How does a small helical protein hold on to a surface that is greasy in one place and charged in the next? The patch considered here, on an ester cyclase, mixes exposed aliphatic and aromatic side chains with acids, bases and a histidine. A binder needs nonpolar groups to cover the first kind and well-placed polar or charged groups to answer the second, and a group that suits one neighbor may offend another. The structures and the outcomes below are all computed; nothing here has been measured.

The target, ester cyclase: MQTLNDIYLAYLDSLNHQAFDELGTFVDDNVEHNGRPFGLSGYRDMLVKDFADIPDLRFEAEILVSDATRLAARLFFDCTPKSIFMDLPVNGRRVQFCEHVFYDFEQAKIRRVWSVLDKVAIERQLG

The starting binder, the first working design: ESDDDDDELLEELFESALEQYEENDYNREVYREILEWLIEIEKERGNDVLEEYYEIRRERLEAQ

Modelled complex:
């Protein structure tokens, strides 16, 4: 039986290949993101937009911990947002930052996501 | 125990999140859930000292 760690790493791999037609394998139809009822289509739209805004986006897990129904990760990004990102004028500069993310899973699919990005790290790099 | 490094990793995530985030209602919810998870881990391990430590942290967070 797969662990949530195994499932999550497969999910990240699917994102890094932009296999968004397969997103329903990993994400529940009724997924919530930061308290909002995105649903699968809204979640997919967010990811599509993320890769459009940051073509070299790549998800890499630095820290990963889980139990039967919950997973927490620190994700690392080293990428080049084309213009505005998090209301910051990144404008094609290469930046590094982390994301802290916590998930609830239901039936081995992502049901709720809490995500916080380290905006301050980006601000400091922009100077 | 087989998962001895789980609480170390989760604590690192918690402390990193606290250092990077301003307190607001949303961030308090996230921190509360992380603390509750840490409390559960230490309770299952029988580590009364760390369990109490995280319970105090949660109480302080909820008092705001």
């Amino acid at each position: 039986m797969q662990t949530l760690n195994d499932i999550y790493l497969a999910y990240l791999d699917s994102l890094n290949h932009q296999a968004f037609d397969e997103l329903g394998t990993f994400v529940d139809d009724n997924v919530e993101h930061n308290g909002r009822p995105f649903g699968l289509s809204g979640y997919r739209d967010m990811l599509v937009k993320d890769f459009a805004d940051i073509p070299d986006l790549r998800f890499e897990a630095e820290i990963l911990v889980s139990d039967a129904t919950r997973l927490a990760a620190r994700l690392f990004f080293d990428c080049t947002p084309k213009s505005i990102f998090m209301d910051l004028p990144v404008n094609g500069r290469r930046v590094q930052f982390c994301e802290h993310v916590f998930y609830d899973f239901e039936q081995a699919k992502i049901r709720r996501v809490w995500s916080v990005l380290d905006k301050v790290a980006i601000e400091r790099q922009l100077g | 125990e087989s998962d001895d490094d789980d609480d170390e990793l989760l604590e690192e995530l918690f402390e990193s999140a606290l250092e990077q985030y301003e307190e607001n209602d949303y961030n308090r919810e996230v921190y509360r859930e992380i603390l509750e998870w840490l409390i559960e881990i230490e309770k299952e391990r029988g580590n009364d000292v760390l369990e109490e430590y995280y319970e105090i942290r949660r109480e302080r967070l909820e008092a705001q």

The binder presents two helices joined by a loop. Each step below tries its edits on the working design, which changes only when a step improves on it.

What happens when Asp6Phe and Leu9Tyr on helix 1 are combined with Glu40Leu on helix 2? The result is expected to be a far weaker binder, so the working design stays as it is. There, Asp6 touches the target's Val65, Leu9 covers Ile63, and Glu40 forms a salt bridge with Arg70. The edited protein cannot be placed on the target with any confidence, so its new contacts are unknown. Leu40 cannot offer Arg70 a charge, which may contribute, but the three edits are not separated.

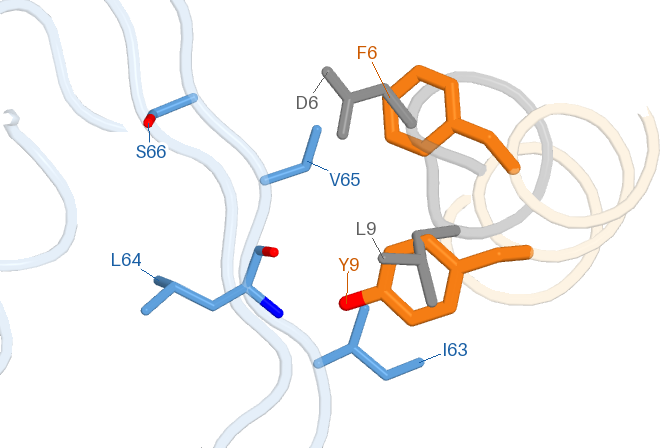
Close-up of Asp6Phe and Leu9Tyr, laid onto the earlier design's pose, with the old side chains gray, the new ones orange, and the target's Ile63, Leu64, Val65 and Ser66 blue. These views use one predicted model apiece and draw its polar contacts as dashes; the description keeps to bonds found in a majority of the models.

Suppose the edits are Gln20Met, near the end of helix 1, with Tyr26Ile and Glu40Ile on helix 2. Does the balance move? Predicted affinity stays about level, and the edits are not kept. Met20 reaches the target's His100, Val116 and Leu117 as well as Asp118, which Gln20 already touched. Against that, Ile26 loses Tyr26's contacts with Asn34 and Trp114, and Ile40 has only a marginal contact with Arg70 in place of a salt bridge. The binder also shifts on the surface. Gains and losses perhaps cancel.

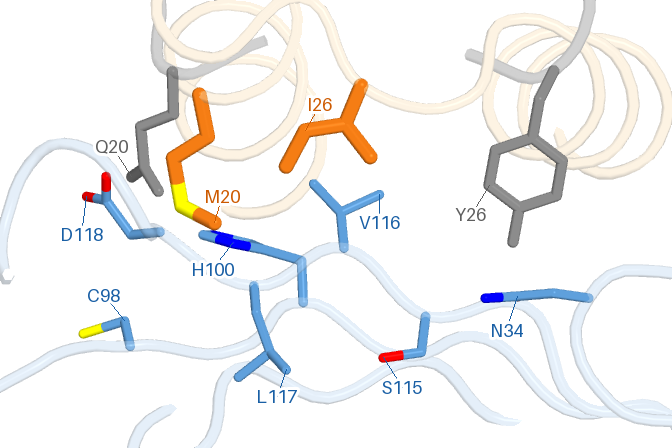
Close-up of Gln20Met and Tyr26Ile, with the target's Asn34, Cys98, His100, Ser115, Val116, Leu117 and Asp118.

How does the working design take Gln20Asn, Tyr21Trp in the loop, and Trp37Lys on helix 2? Predicted affinity falls, and the working design is unchanged. Its Trp37 spreads over the target's Val65, Ser66, Asp67, Arg70 and Leu71, while Tyr21 touches Val116 and its side chain hydrogen-bonds to that residue's backbone. No trustworthy placement exists for the edited version. Lys37 swaps a broad aromatic for a positive charge close to Arg70, a plausible part of the loss, though the other edits may share in it.

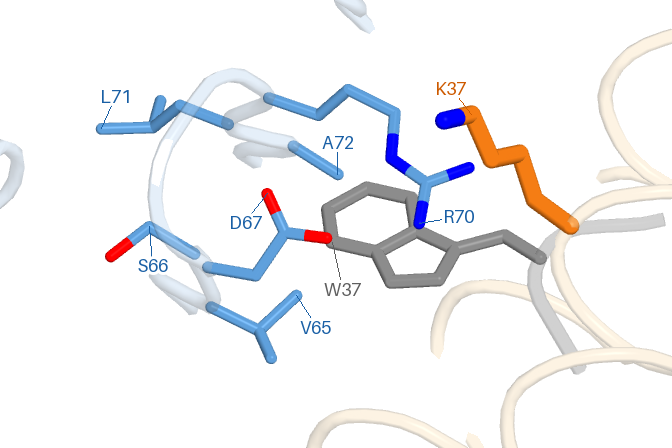
Close-up of Trp37Lys, laid onto the earlier design's pose, with the target's Val65, Ser66, Asp67, Arg70, Leu71 and Ala72.

Tyr21Trp returns, this time beside Glu12Gln on helix 1. What now? This version is expected to be a stronger binder, and both edits are carried forward. The direct contacts do not explain it: Gln12 gives up Glu12's salt bridge with the target's Arg74, and Trp21 has no steady contact where Tyr21 had Val116. But the whole binder shifts, bringing Ala17 onto Val116, Gln20 into a hydrogen bond with His100, and Val30 onto Asn34. The new position may repay what the two side chains lose, and neither edit can be credited alone.

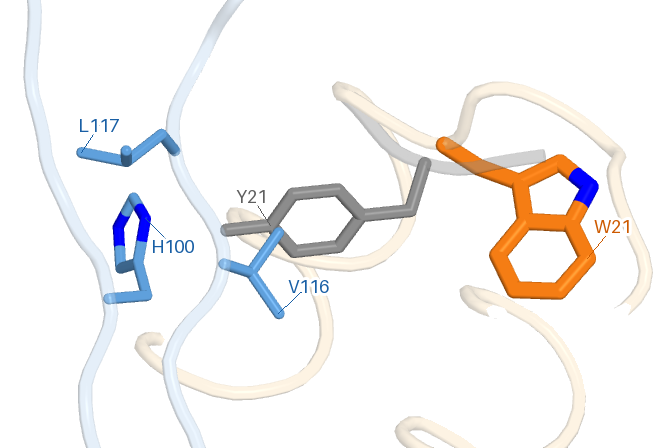
Close-up of Tyr21Trp, with the target's His100, Val116 and Leu117.

In the loop between the helices, what does Glu22Tyr do on its own? It is expected to make a far weaker binder, and Glu22 stays. That acid forms a salt bridge with the target's Lys119. Tyrosine has no negative charge to offer the lysine, which probably matters here, although the edited binder has no reliable modelled position to confirm it.

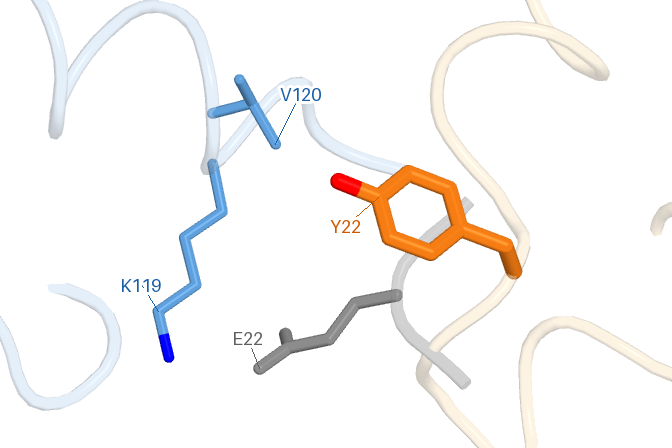
Close-up of Glu22Tyr, with the target's Lys119 and Val120.

Near the start of helix 1, what does reversing a charge with Asp6Lys bring? Predicted affinity rises, and Lys6 joins the working design. Asp6 only touches the target's Val65; Lys6 keeps that contact, and its side chain adds a hydrogen bond to the backbone of Ser66. Since this is a single edit, the added bond is a reasonable explanation, though small rearrangements along both helices accompany it.

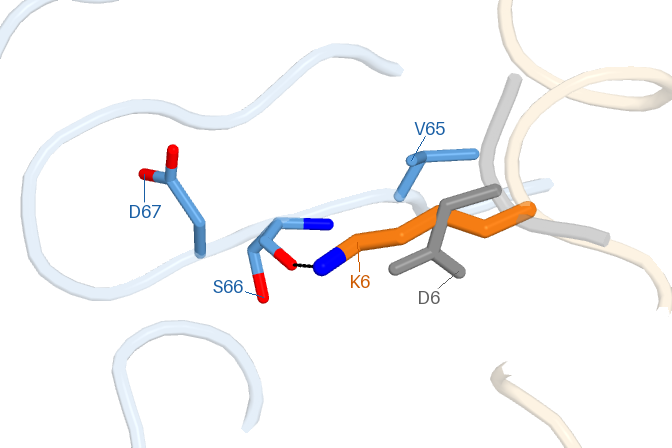
Close-up of Asp6Lys, with the target's Val65, Ser66 and Asp67.

Next come Leu13Asp on helix 1, and Trp37Phe and Glu40Gln on helix 2. Can the working design absorb all three? It is expected to become a far weaker binder, so none is kept. Leu13 sits against the target's Ile63, Ala72, Ala73 and Arg74; Trp37 covers a wide area from Val65 to Ala72 and hydrogen-bonds to Asp67; Glu40 pairs with Arg70. The edited version settles into no dependable pose. A charged aspartate suits the nonpolar surroundings of position 13 poorly, which may be one cause among three.

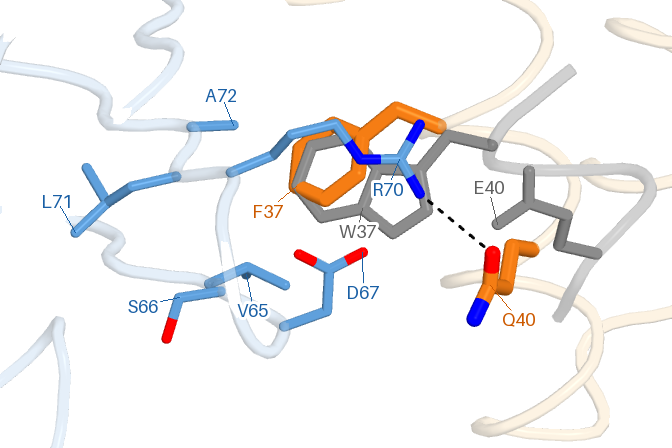
Close-up of Trp37Phe and Glu40Gln, with the target's Val65, Ser66, Asp67, Arg70, Leu71 and Ala72.

At the start of helix 2, how does Tyr26Glu fare alone? Predicted affinity falls by a large margin, and Tyr26 remains. The tyrosine lies against the target's Asn34, Gly35 and Trp114, whereas Glu26 makes no steady contact at all. Losing an aromatic surface beside a tryptophan likely costs a good deal. Elsewhere, Lys6 loses its hydrogen bond to Ser66, and a new salt bridge from Glu29 to Arg112 does not make up the difference.

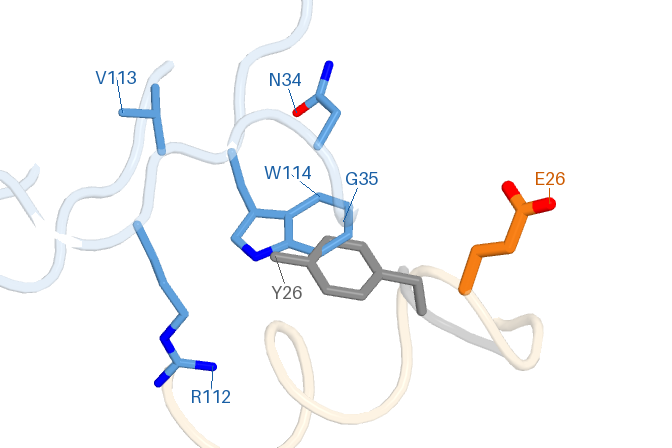
Close-up of Tyr26Glu, with the target's Asn34, Gly35, Arg112, Val113 and Trp114.

What if the small residue in the middle of helix 1 grows, through Ala17His? The edited protein is expected to be a far weaker binder, and the alanine stays. Ala17 rests against the target's Phe102 and Trp114. Histidine is much bulkier, and may simply not fit between the helix and those rings; with no confident placement for it, that remains an inference.

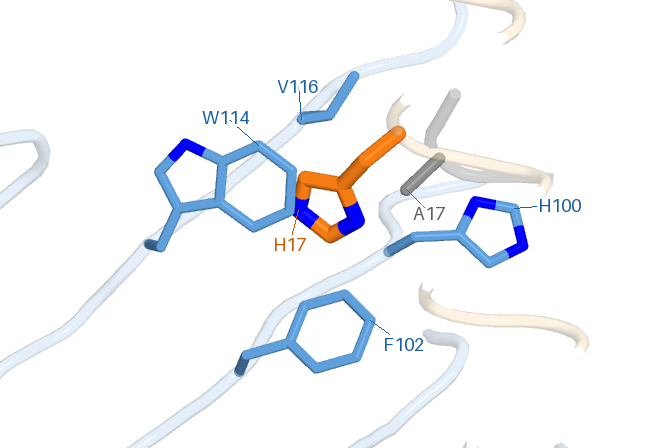
Close-up of Ala17His, laid onto the earlier design's pose, with the target's His100, Phe102, Trp114 and Val116.

Would a purely nonpolar side chain, Ala17Ile, behave differently at the same place? Predicted affinity again drops steeply, and Ala17 is retained. Ile17 is greasy enough for Phe102 and Trp114, yet it makes no steady contact with the target. The binder also loses the hydrogen bonds from Lys6 to Ser66 and from Gln20 to Asp118. With both larger residues faring badly, size looks a likelier problem than polarity.

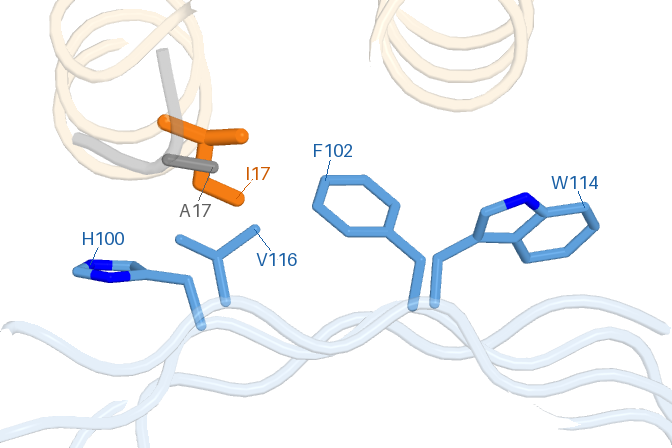
Close-up of Ala17Ile, with the target's His100, Phe102, Trp114 and Val116.

Now Leu9Val on helix 1 is paired with Glu33Gln on helix 2. Where does that leave the binder? It is expected to bind far more weakly, and neither edit is adopted. Val9 keeps both of Leu9's contacts, with the target's Ile63 and Val65. Gln33 touches Trp114 but loses Glu33's salt bridge with Arg112, while also removing a negative charge from near Asp104. The lost salt bridge is the more visible cost, although the pair is not tested apart here.

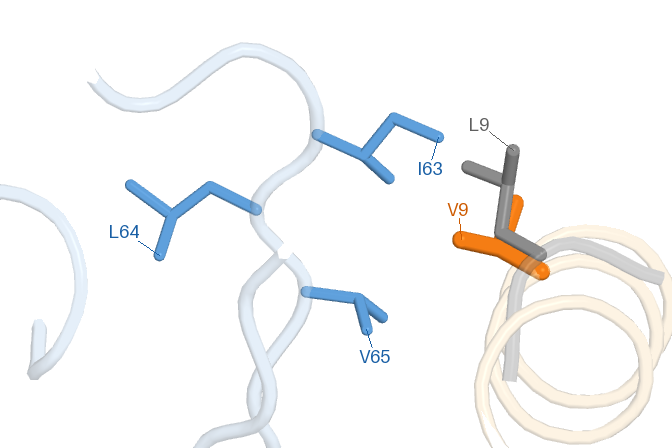
Close-up of Leu9Val, with the target's Ile63, Leu64 and Val65.

Tyr26Glu comes back with company: Asp3Ile and Gln20Ser, both on helix 1. Do the partners alter the picture? The combination is expected to be a far weaker binder, so the working design holds. Position 3 has no steady contact before or after. Ser20 barely reaches the target's Asp118, where Gln20 has a hydrogen bond and also touches Val116. Glu26 keeps Asn34 but gives up Gly35 and Trp114. The binder shifts too, so the blame cannot be divided, but the reduced contact at position 26 echoes the earlier single edit.

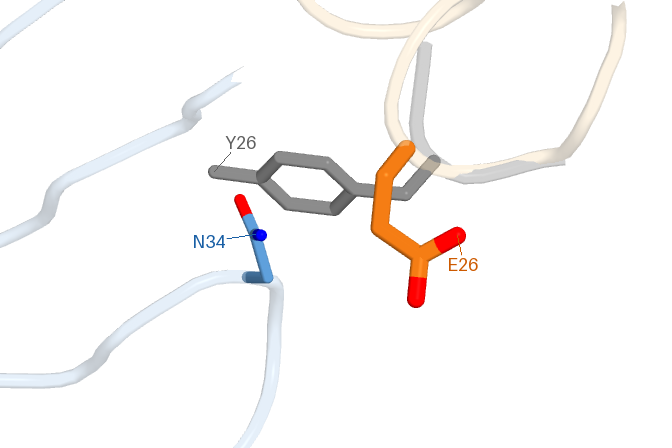
Close-up of Tyr26Glu, with the old binder laid onto the new pose and the target's Asn34.

What do two larger aromatics do, with Lys6Trp on helix 1 and Ile34Phe on helix 2? Predicted affinity falls, and Lys6 and Ile34 are kept. This happens even though both new side chains touch more of the target: Trp6 meets Val65, Ser66 and Asp67, and Phe34 adds Trp114 to Ile34's contact with Phe102. Trp6 does lose Lys6's hydrogen bond to Ser66's backbone, and the binder moves, taking Tyr26 off Asn34. These losses may outweigh the added aromatic surface, but the contacts do not settle it.

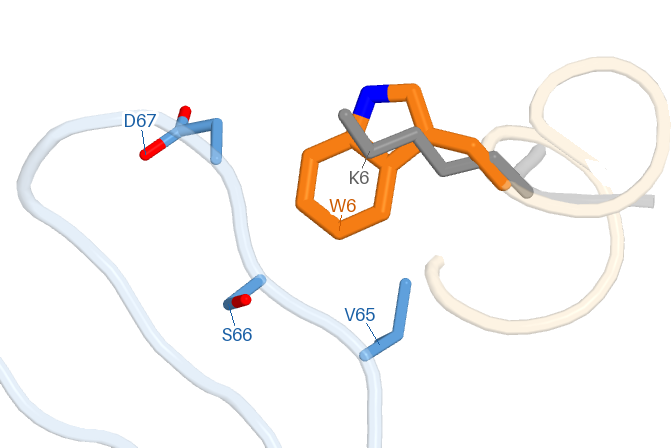
Close-up of Lys6Trp, with the target's Val65, Ser66 and Asp67.

Leu18Tyr changes a helix 1 residue that has no steady contact with the target. Does it matter? The edited protein is expected to be a stronger binder, and Tyr18 is carried forward. It does not touch the target either. Around it, Leu10 gains Val65, and Leu13 and Ala17 gain His100, while Leu9 loses Ile63, Ala17 loses Trp114 and Gln20 loses Val116. That exchange gives no clear reason for the improvement.

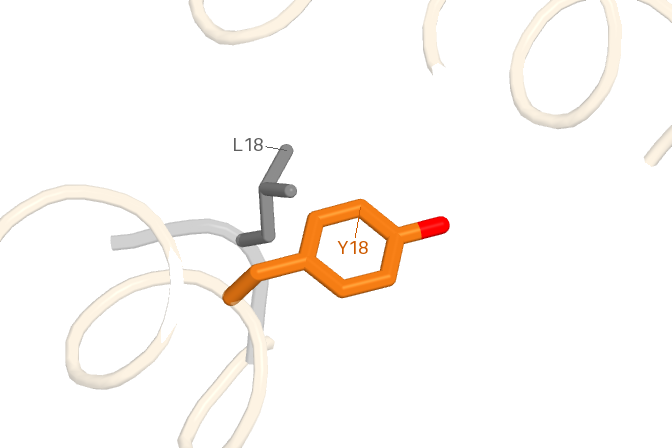
Close-up of Leu18Tyr, with no target residue close enough to be drawn.

Three helix 1 edits go in together: Leu9Val, Ser16Glu and Gln20Ser. What is the outcome? Predicted affinity rises, and all three enter the working design. Val9 keeps Leu9's contact with the target's Val65. Ser20 still touches Asp118 but loses Gln20's hydrogen bond to it. Glu16 is the one that adds something: it keeps Ser16's contact with His100, hydrogen-bonds to it, and forms a salt bridge with Arg74. An acid facing that arginine is the likeliest source of the gain, though no single edit isolates it. Leu9Val, previously part of a much weaker pair, is evidently not ruinous in every setting.

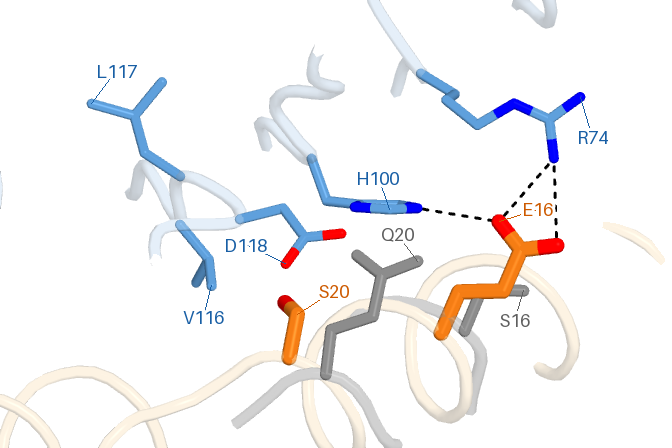
Close-up of Ser16Glu and Gln20Ser, with the target's Arg74, His100, Val116, Leu117 and Asp118.

How does the working design respond to Leu13Glu and Glu16Lys on helix 1 with Arg45Tyr on helix 2? It is expected to become a far weaker binder, and all three edits are dropped. Leu13 now touches the target's Ile63, Ala72, Ala73, Arg74, His100 and Phe102; Glu16 pairs with Arg74, and Arg45 with Asp67. The edited binder has no believable position. Lys16 would bring a positive charge toward Arg74, which probably hurts, but the shares of the three remain unknown.

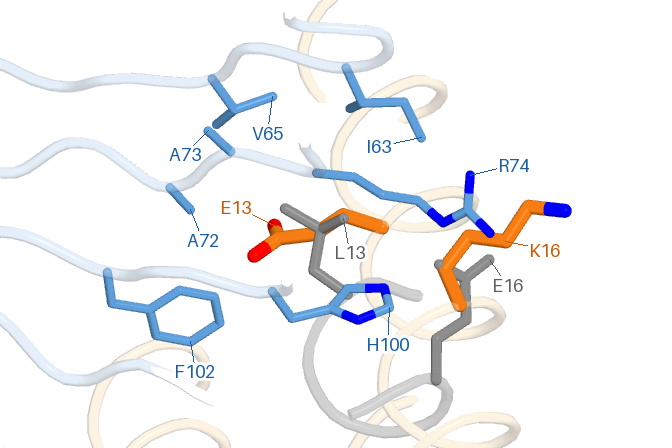
Close-up of Leu13Glu and Glu16Lys, with the target's Ile63, Val65, Ala72, Ala73, Arg74, His100 and Phe102.

On helix 2, what does Glu36Asp change? Very little: predicted affinity is about the same, and Glu36 stays. Neither acid has a steady contact with the target, and the charge is preserved, so a flat result is unsurprising. The only difference at the interface is a new contact between Lys6 and Ser66.

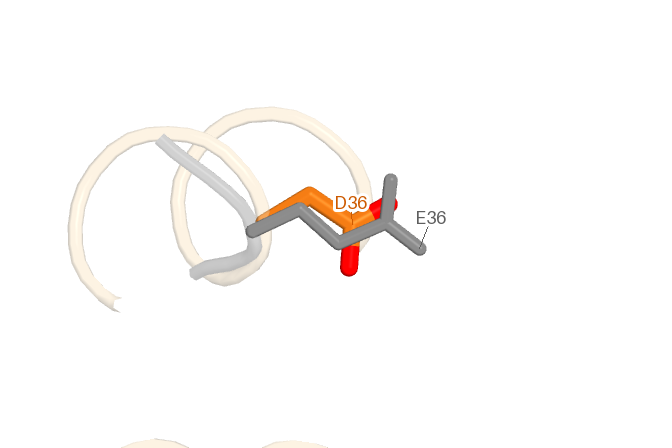
Close-up of Glu36Asp, with no target residue close enough to be drawn.

What follows when three acids change together, with Glu22Asp in the loop and Glu33Ile and Glu40Gln on helix 2? The protein is expected to be a far weaker binder, and the glutamates remain. Asp22 keeps its charge but, being shorter, may not reach the target's Lys119; it has no steady contact. Ile33 still touches Trp114 but loses Glu33's hydrogen bond to it. Gln40 gives up the salt bridge with Arg70 and barely meets Asp67. The binder shifts as well, so the damage cannot be assigned to one position.

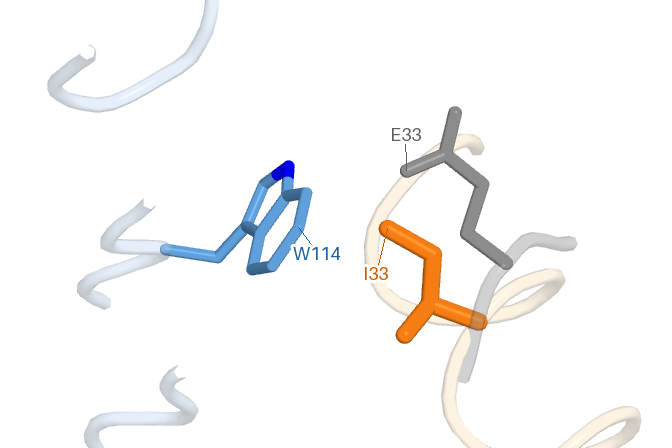
Close-up of Glu33Ile, with the old binder laid onto the new pose and the target's Trp114.

Which design leads, then? It is the one formed when Leu9Val, Ser16Glu and Gln20Ser join Asp6Lys, Glu12Gln, Leu18Tyr and Tyr21Trp, and it is expected to bind far more strongly than the starting binder.

The leading design: ESDDDKDEVLEQLFEEAYESWEENDYNREVYREILEWLIEIEKERGNDVLEEYYEIRRERLEAQ

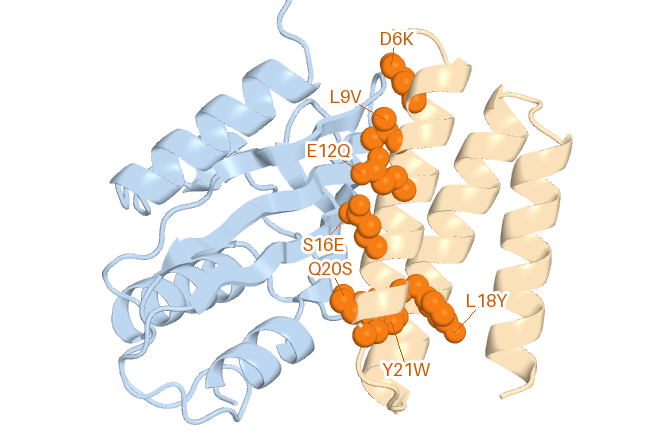
The whole complex, with the target pale blue, the binder pale orange, and the side chains that differ from the start shown as orange spheres.

So what does this target want from a binder? The predictions favor a nonpolar center flanked by charges that match. Leu13 belongs against Ile63, Ala72, Ala73 and Phe102, and acids there appear only in much weaker combinations. Trp37 covers a broad stretch around Arg70 and Leu71; lysine and phenylalanine both appear in weaker combinations. Position 17 favors something as small as alanine, since histidine and isoleucine each fare far worse alone. Position 26 favors tyrosine over glutamate, while isoleucine is tested only in a mixed set that comes out level.

Around that center, acids suit the target's bases: Glu22 for Lys119, Glu16 for Arg74 and Glu40 for Arg70. The case is clearest at position 22, where tyrosine alone is costly; at position 40, a set containing isoleucine breaks even, so the need is less certain. Glu33 also seems worth keeping, though its replacements are never tried alone. Lys6 does better than aspartate, and a larger aromatic there, tried with a second edit, does not improve on it. Position 9 accepts leucine or valine, and position 20 gives no clear verdict. What to avoid is charge in the nonpolar center, bulk at position 17, and the assumption that more contact means stronger predicted binding. Tyr18 adds a last caution: a residue that never touches the target can still shift the prediction, for reasons the contacts do not reveal.